# Fitting an antibody to a helix and loop of bacterial glutaredoxin

How does an antibody grip a surface that water already serves well? This site on a bacterial glutaredoxin presents acids, amides and backbone groups where a helix runs into a loop. Each polar group that a binder covers gives up water and needs a new partner.

Target: MSNQVTVFSTDTCPYCTMMKSFLEQNDVSYTEVNVQHDQAAANRLVQATGQMGVPQTNINGEWVLGFDPSRVTELLKA

Starting antibody Fv: VH: QVKLQQSGAEFVKAGASVKLSCKTSGYSISNLNMHWVKQSPGQGLEWIGEINLTLDRINYNQKFKGKATLTVDKSSSTAYMHLNSLTSEDSAVYYCTSKYFPDFSWGQGTTVTVSS VL: DIELTQSPLSLPVSLGDQASISCTSSQSLVDENIIPQLHWYLQKPGQSPKLLIYTVSNRYSGVPDRFSGSGSGTDFTLKISRVEAADLGIYFCSQRLDNIRTFGGGTKLEIK

A model of the two together, with the target as the first chain:
Amino acid sequence: MSNQVTVFSTDTCPYCTMMKSFLEQNDVSYTEVNVQHDQAAANRLVQATGQMGVPQTNINGEWVLGFDPSRVTELLKA
Amino acid sequence: QVKLQQSGAEFVKAGASVKLSCKTSGYSISNLNMHWVKQSPGQGLEWIGEINLTLDRINYNQKFKGKATLTVDKSSSTAYMHLNSLTSEDSAVYYCTSKYFPDFSWGQGTTVTVSS
Amino acid sequence: DIELTQSPLSLPVSLGDQASISCTSSQSLVDENIIPQLHWYLQKPGQSPKLLIYTVSNRYSGVPDRFSGSGSGTDFTLKISRVEAADLGIYFCSQRLDNIRTFGGGTKLEIK
Repeated sequence: MSNQVTVFSTDTCPYCTMMKSFLEQNDVSYTEVNVQHDQAAANRLVQATGQMGVPQTNINGEWVLGFDPSRVTELLKA
Repeated sequence: QVKLQQSGAEFVKAGASVKLSCKTSGYSISNLNMHWVKQSPGQGLEWIGEINLTLDRINYNQKFKGKATLTVDKSSSTAYMHLNSLTSEDSAVYYCTSKYFPDFSWGQGTTVTVSS
Repeated sequence: DIELTQSPLSLPVSLGDQASISCTSSQSLVDENIIPQLHWYLQKPGQSPKLLIYTVSNRYSGVPDRFSGSGSGTDFTLKISRVEAADLGIYFCSQRLDNIRTFGGGTKLEIK
């Protein structure tokens, strides 16, 4: 049915912009969490993935690190 | 820049079927989420459905399930919409529309006129 | 399906006036974190619709800055700060949620 997609981002993040654009052009709804303004979210992100960089995208509980549209597509089709 | 070129006007009898086309250029059709929209005379816009080859996704407005069938031919870079069992209520202008963010495009529309 | 109700249905103006068009959804288009797919289009006579504003507030390429969009939850607004003749026509909002897209009924912007 509907996918649960969350994009973790910061204010100035070219690859985050690219990820959001990819989702939008394919009409994929997503939640954005800007970790620059939410320290608790930033801590939870690092705790979950071991990585500090953005974008990080969670799709139905699975993590995609960085801008990886092929992996995102894989998870959206599953 | 995505360009959408739609097929010409259709004049058909009630009960017949019609297949409308929307040829894409500028980007691969497999990178597009293609939408189809109906505009009836004196009425607003109705979304018919969408098709996305990359995501293997087709969704229909419940009102148009059984009426409309969406397909894509990748080799000709053309999206199609088949309308069956036509009635006068199907007389309308039909648009295809897509985006390859941030570019949003609409076709010029195809007029379908259904006679009794 | 989510219904979008536009108000007013007809909006007569003089050139140079400010115009404001409302689009109200039958249910919230977002929880706090979802980016809403709420768009605004202008259709001039004899033409296909053309995008003005995407995702609530983003102006499409080539759209003058006198157009602005705002809103959240159920209530969304398109504003035109100074109406020009080129702005006349029918304005539609649209949304997509749960793989279903719907359109508002339209608002005709016309000269008094």

The structures and binding outcomes described here are all computed, and none comes from an experiment. Numbering is sequential along each chain and follows no antibody scheme. Antibody residues are marked VH or VL, and unmarked residues belong to the target.

At the start, the loop residue D27 is ringed by VH N33, VH H35, VH K99, VL R96 and VL R101. CDR-H3 lies along the helix bearing S21 and Q25, CDR-H2 reaches another helix at T73, L76 and K77, and CDR-L1 runs beside Y30 to E32. Each mutant is compared with the reference, meaning the best design so far.

## 1. VL position 35

I to V at position 35, in CDR-L1, is predicted to be roughly neutral. Valine keeps the backbone hydrogen bond and packing with Y30 but, being one carbon smaller, loses the packing against E32. That contact seems to contribute little. The starting design remains the reference.

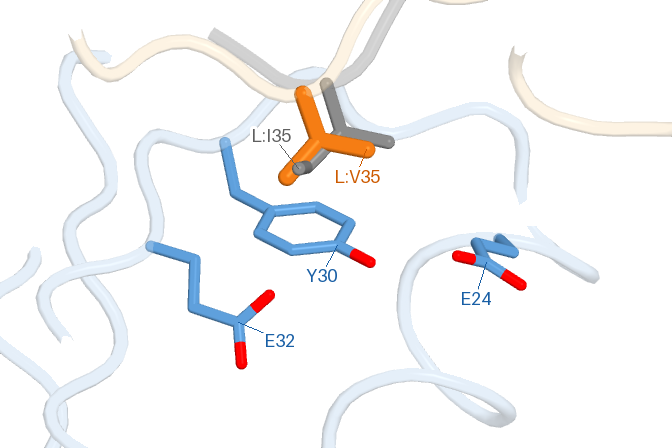
I to V at VL position 35 beside E24, Y30 and E32, with the old side chain gray, the new one orange and target residues blue. Throughout, dashed lines are the polar contacts of just the one model drawn; the text counts only contacts that most of the models share.

## 2. VH position 99

In CDR-H3, K to H at position 99 is predicted to be strongly deleterious. Lysine forms a salt bridge with D27, hydrogen-bonds to the E24 backbone and rests against Q25. The mutant cannot be placed reliably on the target, plausibly because histidine is shorter and mostly uncharged. Lysine stays.

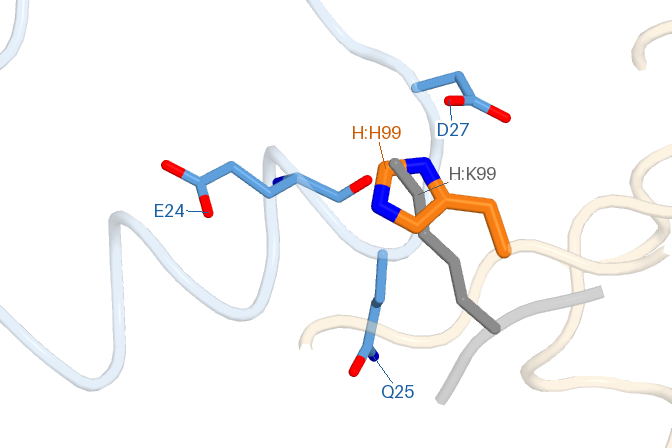
K to H at VH position 99, with E24, Q25 and D27.

## 3. VH position 57

The prediction for R to S at position 57, in CDR-H2, is deleterious. Arginine donates a hydrogen bond to the N26 backbone, which serine appears too short to reach. VH K99 also loses its bond to E24. New contacts from VH N33 and VL I34 apparently fail to compensate, and the reference stands.

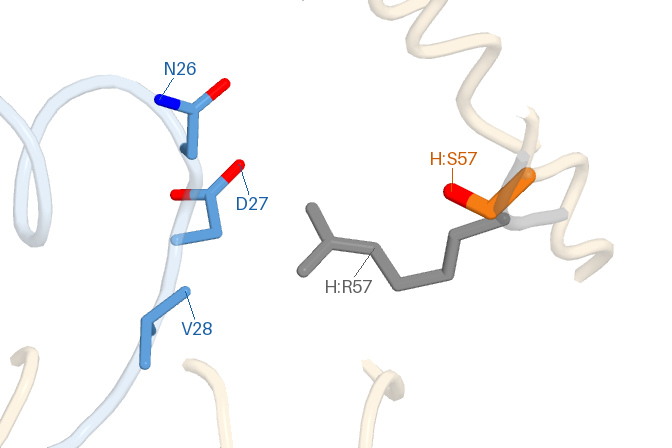
R to S at VH position 57, with N26, D27 and V28.

## 4. VH position 56 and VL positions 33, 34 and 98

This mutant combines D to V at VH position 56 with three VL substitutions: N to K at position 33, I to R at position 34 and D to G at position 98. It is predicted to be strongly deleterious and is dropped.

In the reference, VH D56 lies against K77, VL N33 touches T31, VL I34 grazes Y30 and T31, and VL D98 hydrogen-bonds to S2. With four changes and no dependable structure, the cause cannot be assigned.

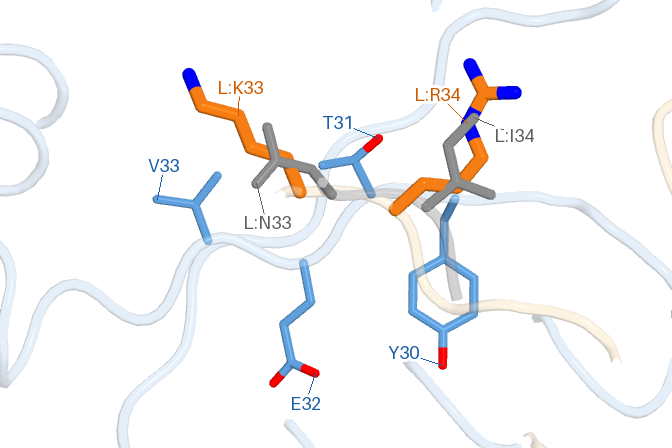
N to K at VL position 33 and I to R at VL position 34, with Y30, T31, E32 and V33.

## 5. VH position 55

A strongly deleterious effect is predicted for L to N at position 55, in CDR-H2. Leucine nestles against the helical residues T73 and L76. Asparagine is similar in size but polar, so lost hydrophobic packing is a likely explanation, although the mutant's binding geometry is uncertain. Leucine is retained.

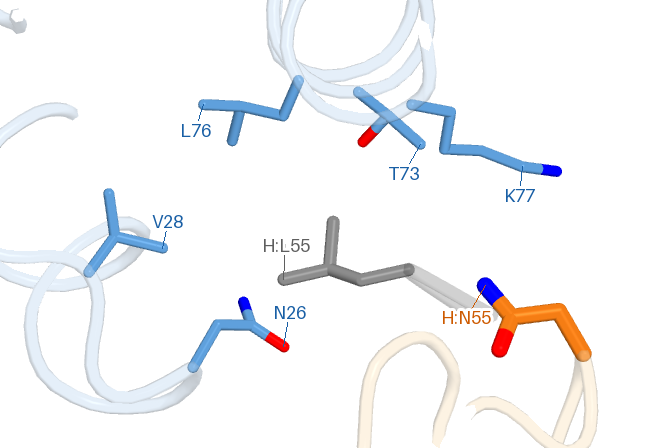
L to N at VH position 55, laid onto the reference pose, with N26, V28, T73, L76 and K77.

## 6. VH positions 56 and 100 and VL positions 96 and 101

VH receives D to W at position 56 and Y to K at position 100, while VL receives R to N at position 96 and R to H at position 101. Together they are predicted to be about neutral, leaving the reference unchanged.

VH W56 still meets K77, while VH K100 only brushes Q25, where tyrosine packs. In CDR-L3, the salt bridge to D27 disappears, but VL N96 hydrogen-bonds to that acid and VL H101 sits against it. D27 may accept uncharged partners here while VH K99 supplies a positive charge.

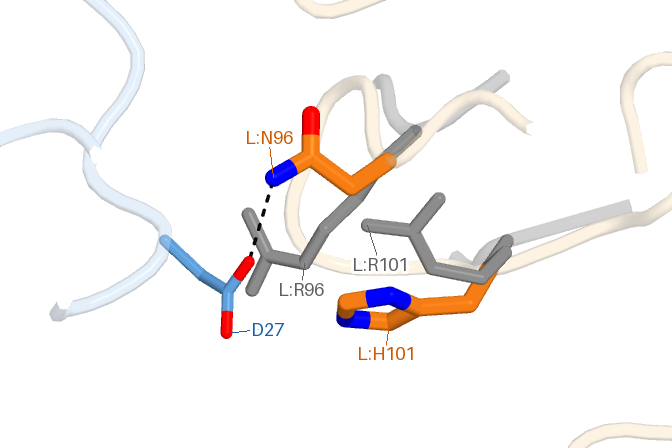
R to N at VL position 96 and R to H at VL position 101, with D27.

## 7. VH position 50

E to D at position 50, in CDR-H2, is predicted to be essentially neutral. Either acid places a negative charge near D27, so any repulsion probably persists. VL R96 gains a salt bridge to D27 and a hydrogen bond to S29, while VL I35 loses its backbone bond to Y30. These shifts may cancel, and the substitution is not kept.

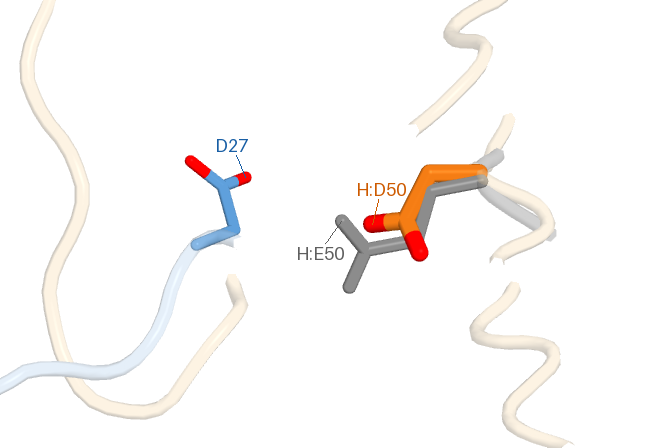
E to D at VH position 50, with D27.

## 8. VH positions 54, 99 and 101 and VL position 34

Three VH substitutions, T to L at position 54, K to R at position 99 and F to Y at position 101, accompany I to F at VL position 34. The set is predicted to be beneficial and becomes the reference.

VH L54 keeps the contact with T73 and adds the hydrophobic F22. VH R99 forms its salt bridge with E24, whereas lysine pairs with D27. VH Y101 retains the S21 contact and backbone bond to Q25, and VL F34 settles against S29. Added nonpolar contact and the new charge pairing could both help, but neither is tested alone.

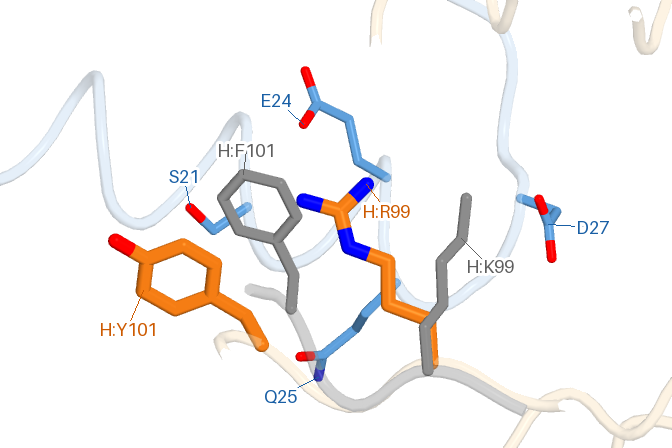
K to R at VH position 99 and F to Y at VH position 101, with S21, E24, Q25 and D27.

## 9. VH position 55 and VL positions 33, 35 and 99

L to E at VH position 55 comes with N to Y at position 33, I to R at position 35 and N to L at position 99 in VL. The predicted effect is strongly deleterious, so none is carried forward.

In the reference, VL N33 and VL I35 make backbone bonds to E32 and Y30, while VL N99 hardly reaches M1. No trustworthy pose emerges for the mutant. Putting a charge beside L76 is a plausible culprit, given mutant 5, but the VL changes may contribute.

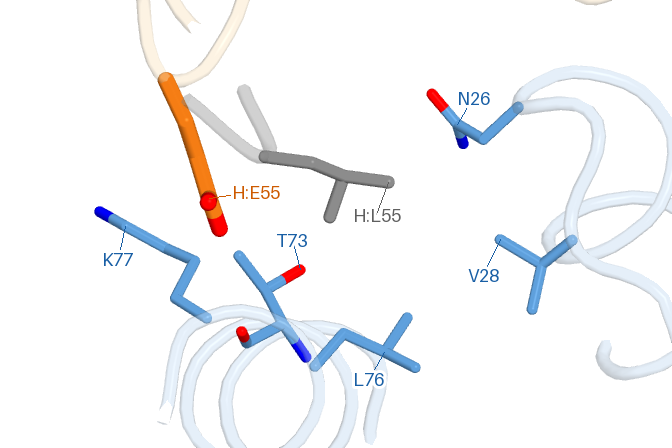
L to E at VH position 55, laid onto the reference pose, with N26, V28, T73, L76 and K77.

## 10. VH position 102

P to F at position 102, in CDR-H3, is predicted to be beneficial. Proline makes no lasting contact, whereas phenylalanine lies against T17 and S21, one helical turn apart. Its neighbors also engage further: VH R99 hydrogen-bonds to S21 and VH Y101 reaches M18. Wider coverage of the helix seems to outweigh losses that include the backbone bond from VL I35 to Y30. This mutant is the new reference.

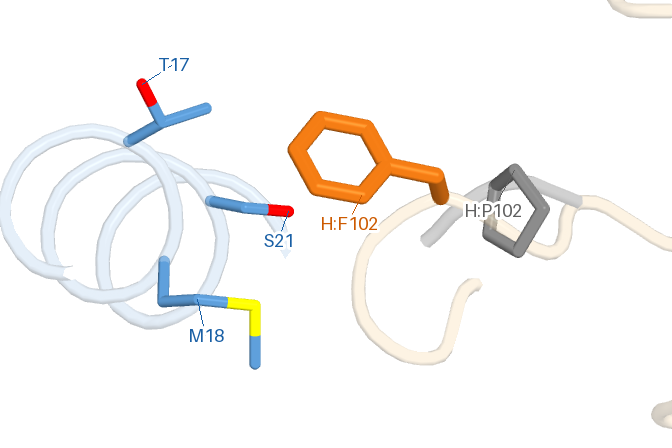
P to F at VH position 102, with T17, M18 and S21.

## 11. VH position 99

For R to Y at position 99, the prediction is strongly deleterious. Tyrosine touches E24 and Q25 and hydrogen-bonds to the E24 backbone, but loses arginine's salt bridge to E24 and hydrogen bond to S21. Filling the space apparently cannot replace those interactions. Arginine stays.

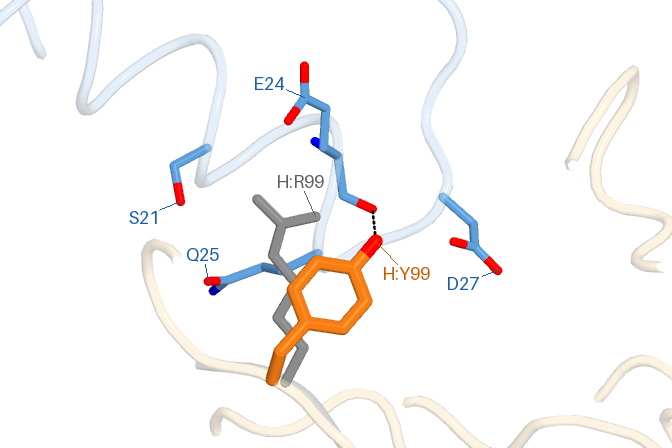
R to Y at VH position 99, with S21, E24, Q25 and D27.

## 12. VH positions 99, 100 and 101 and VL position 33

Here VH carries R to Y at position 99, Y to Q at position 100 and Y to V at position 101, alongside N to A at VL position 33. The combination is predicted to be strongly deleterious and is discarded.

It removes the arginine paired with E24, the ring covering M18, S21, F22 and F67, and the asparagine beside T31. The new contacts cannot be modelled with confidence. Mutant 11 suggests that the change at VH position 99 could suffice, leaving the others' effects unknown.

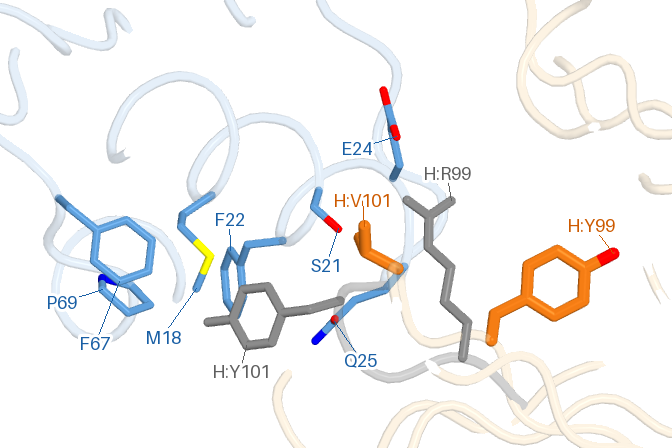
Y to V at VH position 101 and R to Y at VH position 99, laid onto the reference pose, with target residues including M18, F22, E24 and F67.

## 13. VL position 30

In CDR-L1, V to P at position 30 is predicted to be beneficial. Neither residue makes steady contact with the target. However, VL I35 regains its backbone bond to Y30 and packs against E32, and VL Q37 gains a hydrogen bond to the V28 backbone. Proline restricts backbone rotation, so it may hold the loop in a shape suited to these contacts. It joins the reference.

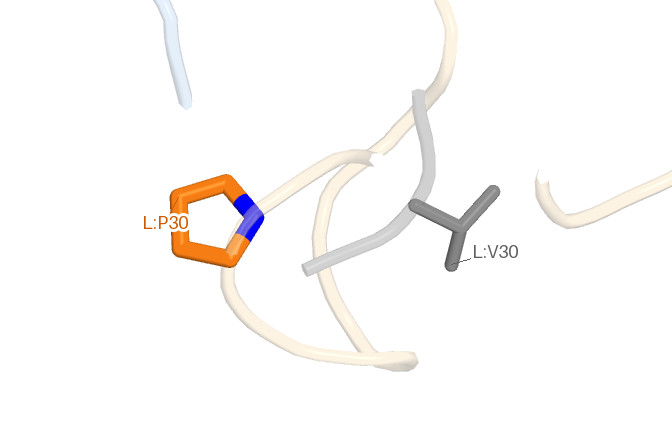
V to P at VL position 30, with the old binder laid onto the new pose and no target residue near enough to draw.

## 14. VH position 101

Y to A at position 101 is predicted to be deleterious. Alanine preserves the backbone bond to Q25 but gives up the ring's packing against M18, S21, F22 and F67, and VH R99 loses its bond to S21. A methyl group is probably too small to cover this largely hydrophobic patch. The reference keeps tyrosine.

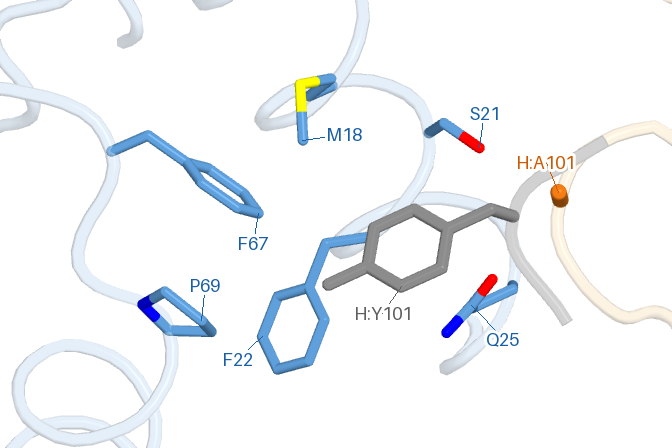
Y to A at VH position 101, with M18, S21, F22, Q25, F67 and P69.

## 15. VH position 99

R to Y at position 99, now in the presence of VL P30, is again predicted to be strongly deleterious. Tyrosine hydrogen-bonds to the backbones of both E24 and Q25, yet the salt bridge is gone, as is the backbone bond from VL I35 to Y30. Extra hydrogen bonding seems a poor exchange for the charge, and the reference holds.

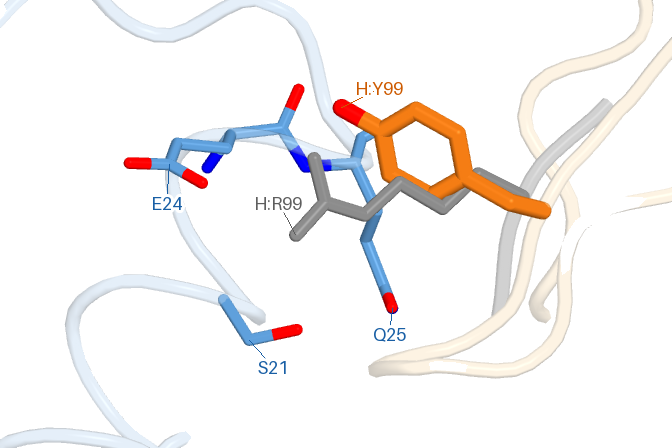
R to Y at VH position 99, with S21, E24 and Q25.

## 16. VH position 99

With R to L at position 99, the predicted outcome is strongly deleterious. Leucine keeps only the packing against Q25 and offers no polar partner to S21 or E24. Together with the histidine and tyrosine results, this points to a need for a long, positively charged side chain. Arginine remains.

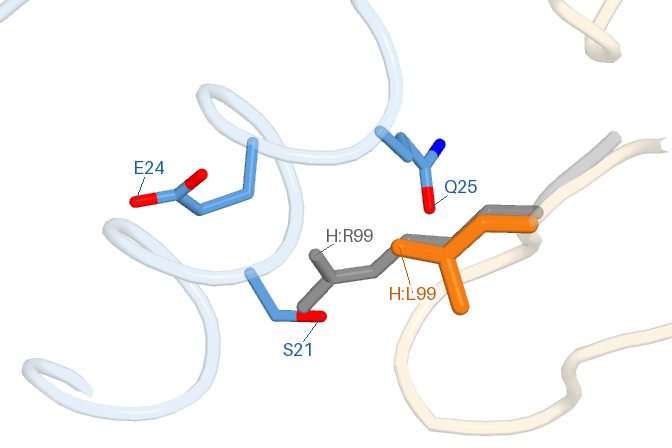
R to L at VH position 99, with S21, E24 and Q25.

## 17. VH position 100

Y to F at position 100, in CDR-H3, is predicted to be deleterious. Both rings merely skim Q25, so direct contacts do not explain the result. Elsewhere, VH N33 and VH H35 lose their hydrogen bonds to D27, and VL I35 loses its bond to Y30. The effect may be indirect, although the neutral mutant 6, with lysine here, argues against a strict need for tyrosine. The substitution is not adopted.

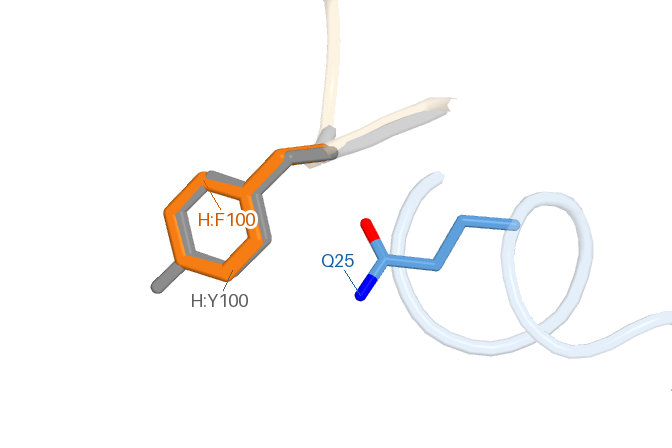
Y to F at VH position 100, with Q25.

## 18. VL positions 29, 33, 34 and 100

L to S at position 29, N to T at position 33, F to K at position 34 and I to S at position 100 are jointly predicted to be close to neutral. VL positions 29 and 100 have no stable target contact before or after. VL T33 loses the backbone bond to E32, and VL K34 only grazes S29, Y30 and T31, where phenylalanine packs. These CDR-L1 contacts appear dispensable in this combination. The reference is unchanged.

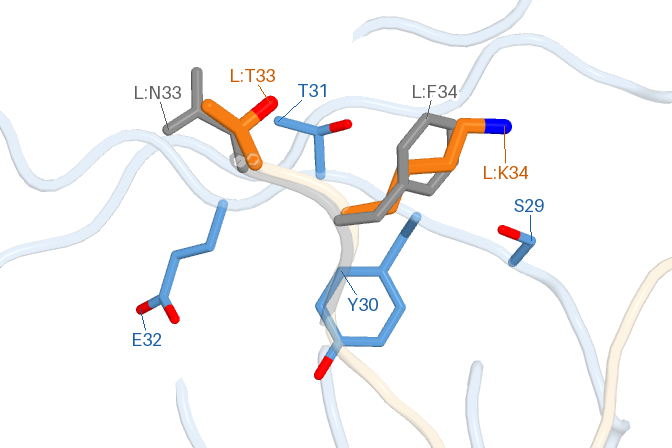
F to K at VL position 34 and N to T at VL position 33, with S29, Y30, T31 and E32.

## What this target wants from a binder

The best design overall is mutant 13, which is predicted to bind far better than the start. Its VH carries L54, R99, Y101 and F102, and its VL carries P30 and F34.

Final antibody Fv: VH: QVKLQQSGAEFVKAGASVKLSCKTSGYSISNLNMHWVKQSPGQGLEWIGEINLLLDRINYNQKFKGKATLTVDKSSSTAYMHLNSLTSEDSAVYYCTSRYYFDFSWGQGTTVTVSS VL: DIELTQSPLSLPVSLGDQASISCTSSQSLPDENFIPQLHWYLQKPGQSPKLLIYTVSNRYSGVPDRFSGSGSGTDFTLKISRVEAADLGIYFCSQRLDNIRTFGGGTKLEIK

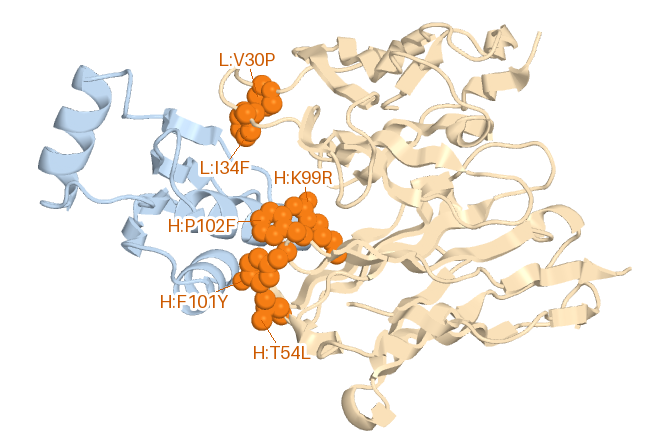
The whole final complex, with the target pale blue, the binder pale orange and side chains that differ from the start as orange spheres.

The predictions favor a CDR-H3 that combines charge with aromatic packing along the helix from T17 to Q25. VH position 99 calls for a long cation, such as arginine paired with E24. Rings at VH positions 101 and 102 cover T17, M18, S21, F22 and F67, and each is supported by a single substitution. In CDR-H2, the predictions favor a hydrophobic VH L55 against L76 and the reach of VH R57 toward the N26 backbone.

D27 stays surrounded by hydrogen-bond donors and positive charge, with some apparent freedom in its CDR-L3 partners. In CDR-L1, loop shape seems to matter more than individual side-chain contacts, with proline favored at VL position 30.

The changes to avoid, by these predictions, are an uncharged residue at VH position 99, a polar one at VH position 55, a small one at VH position 57 or 101, and phenylalanine in place of VH Y100.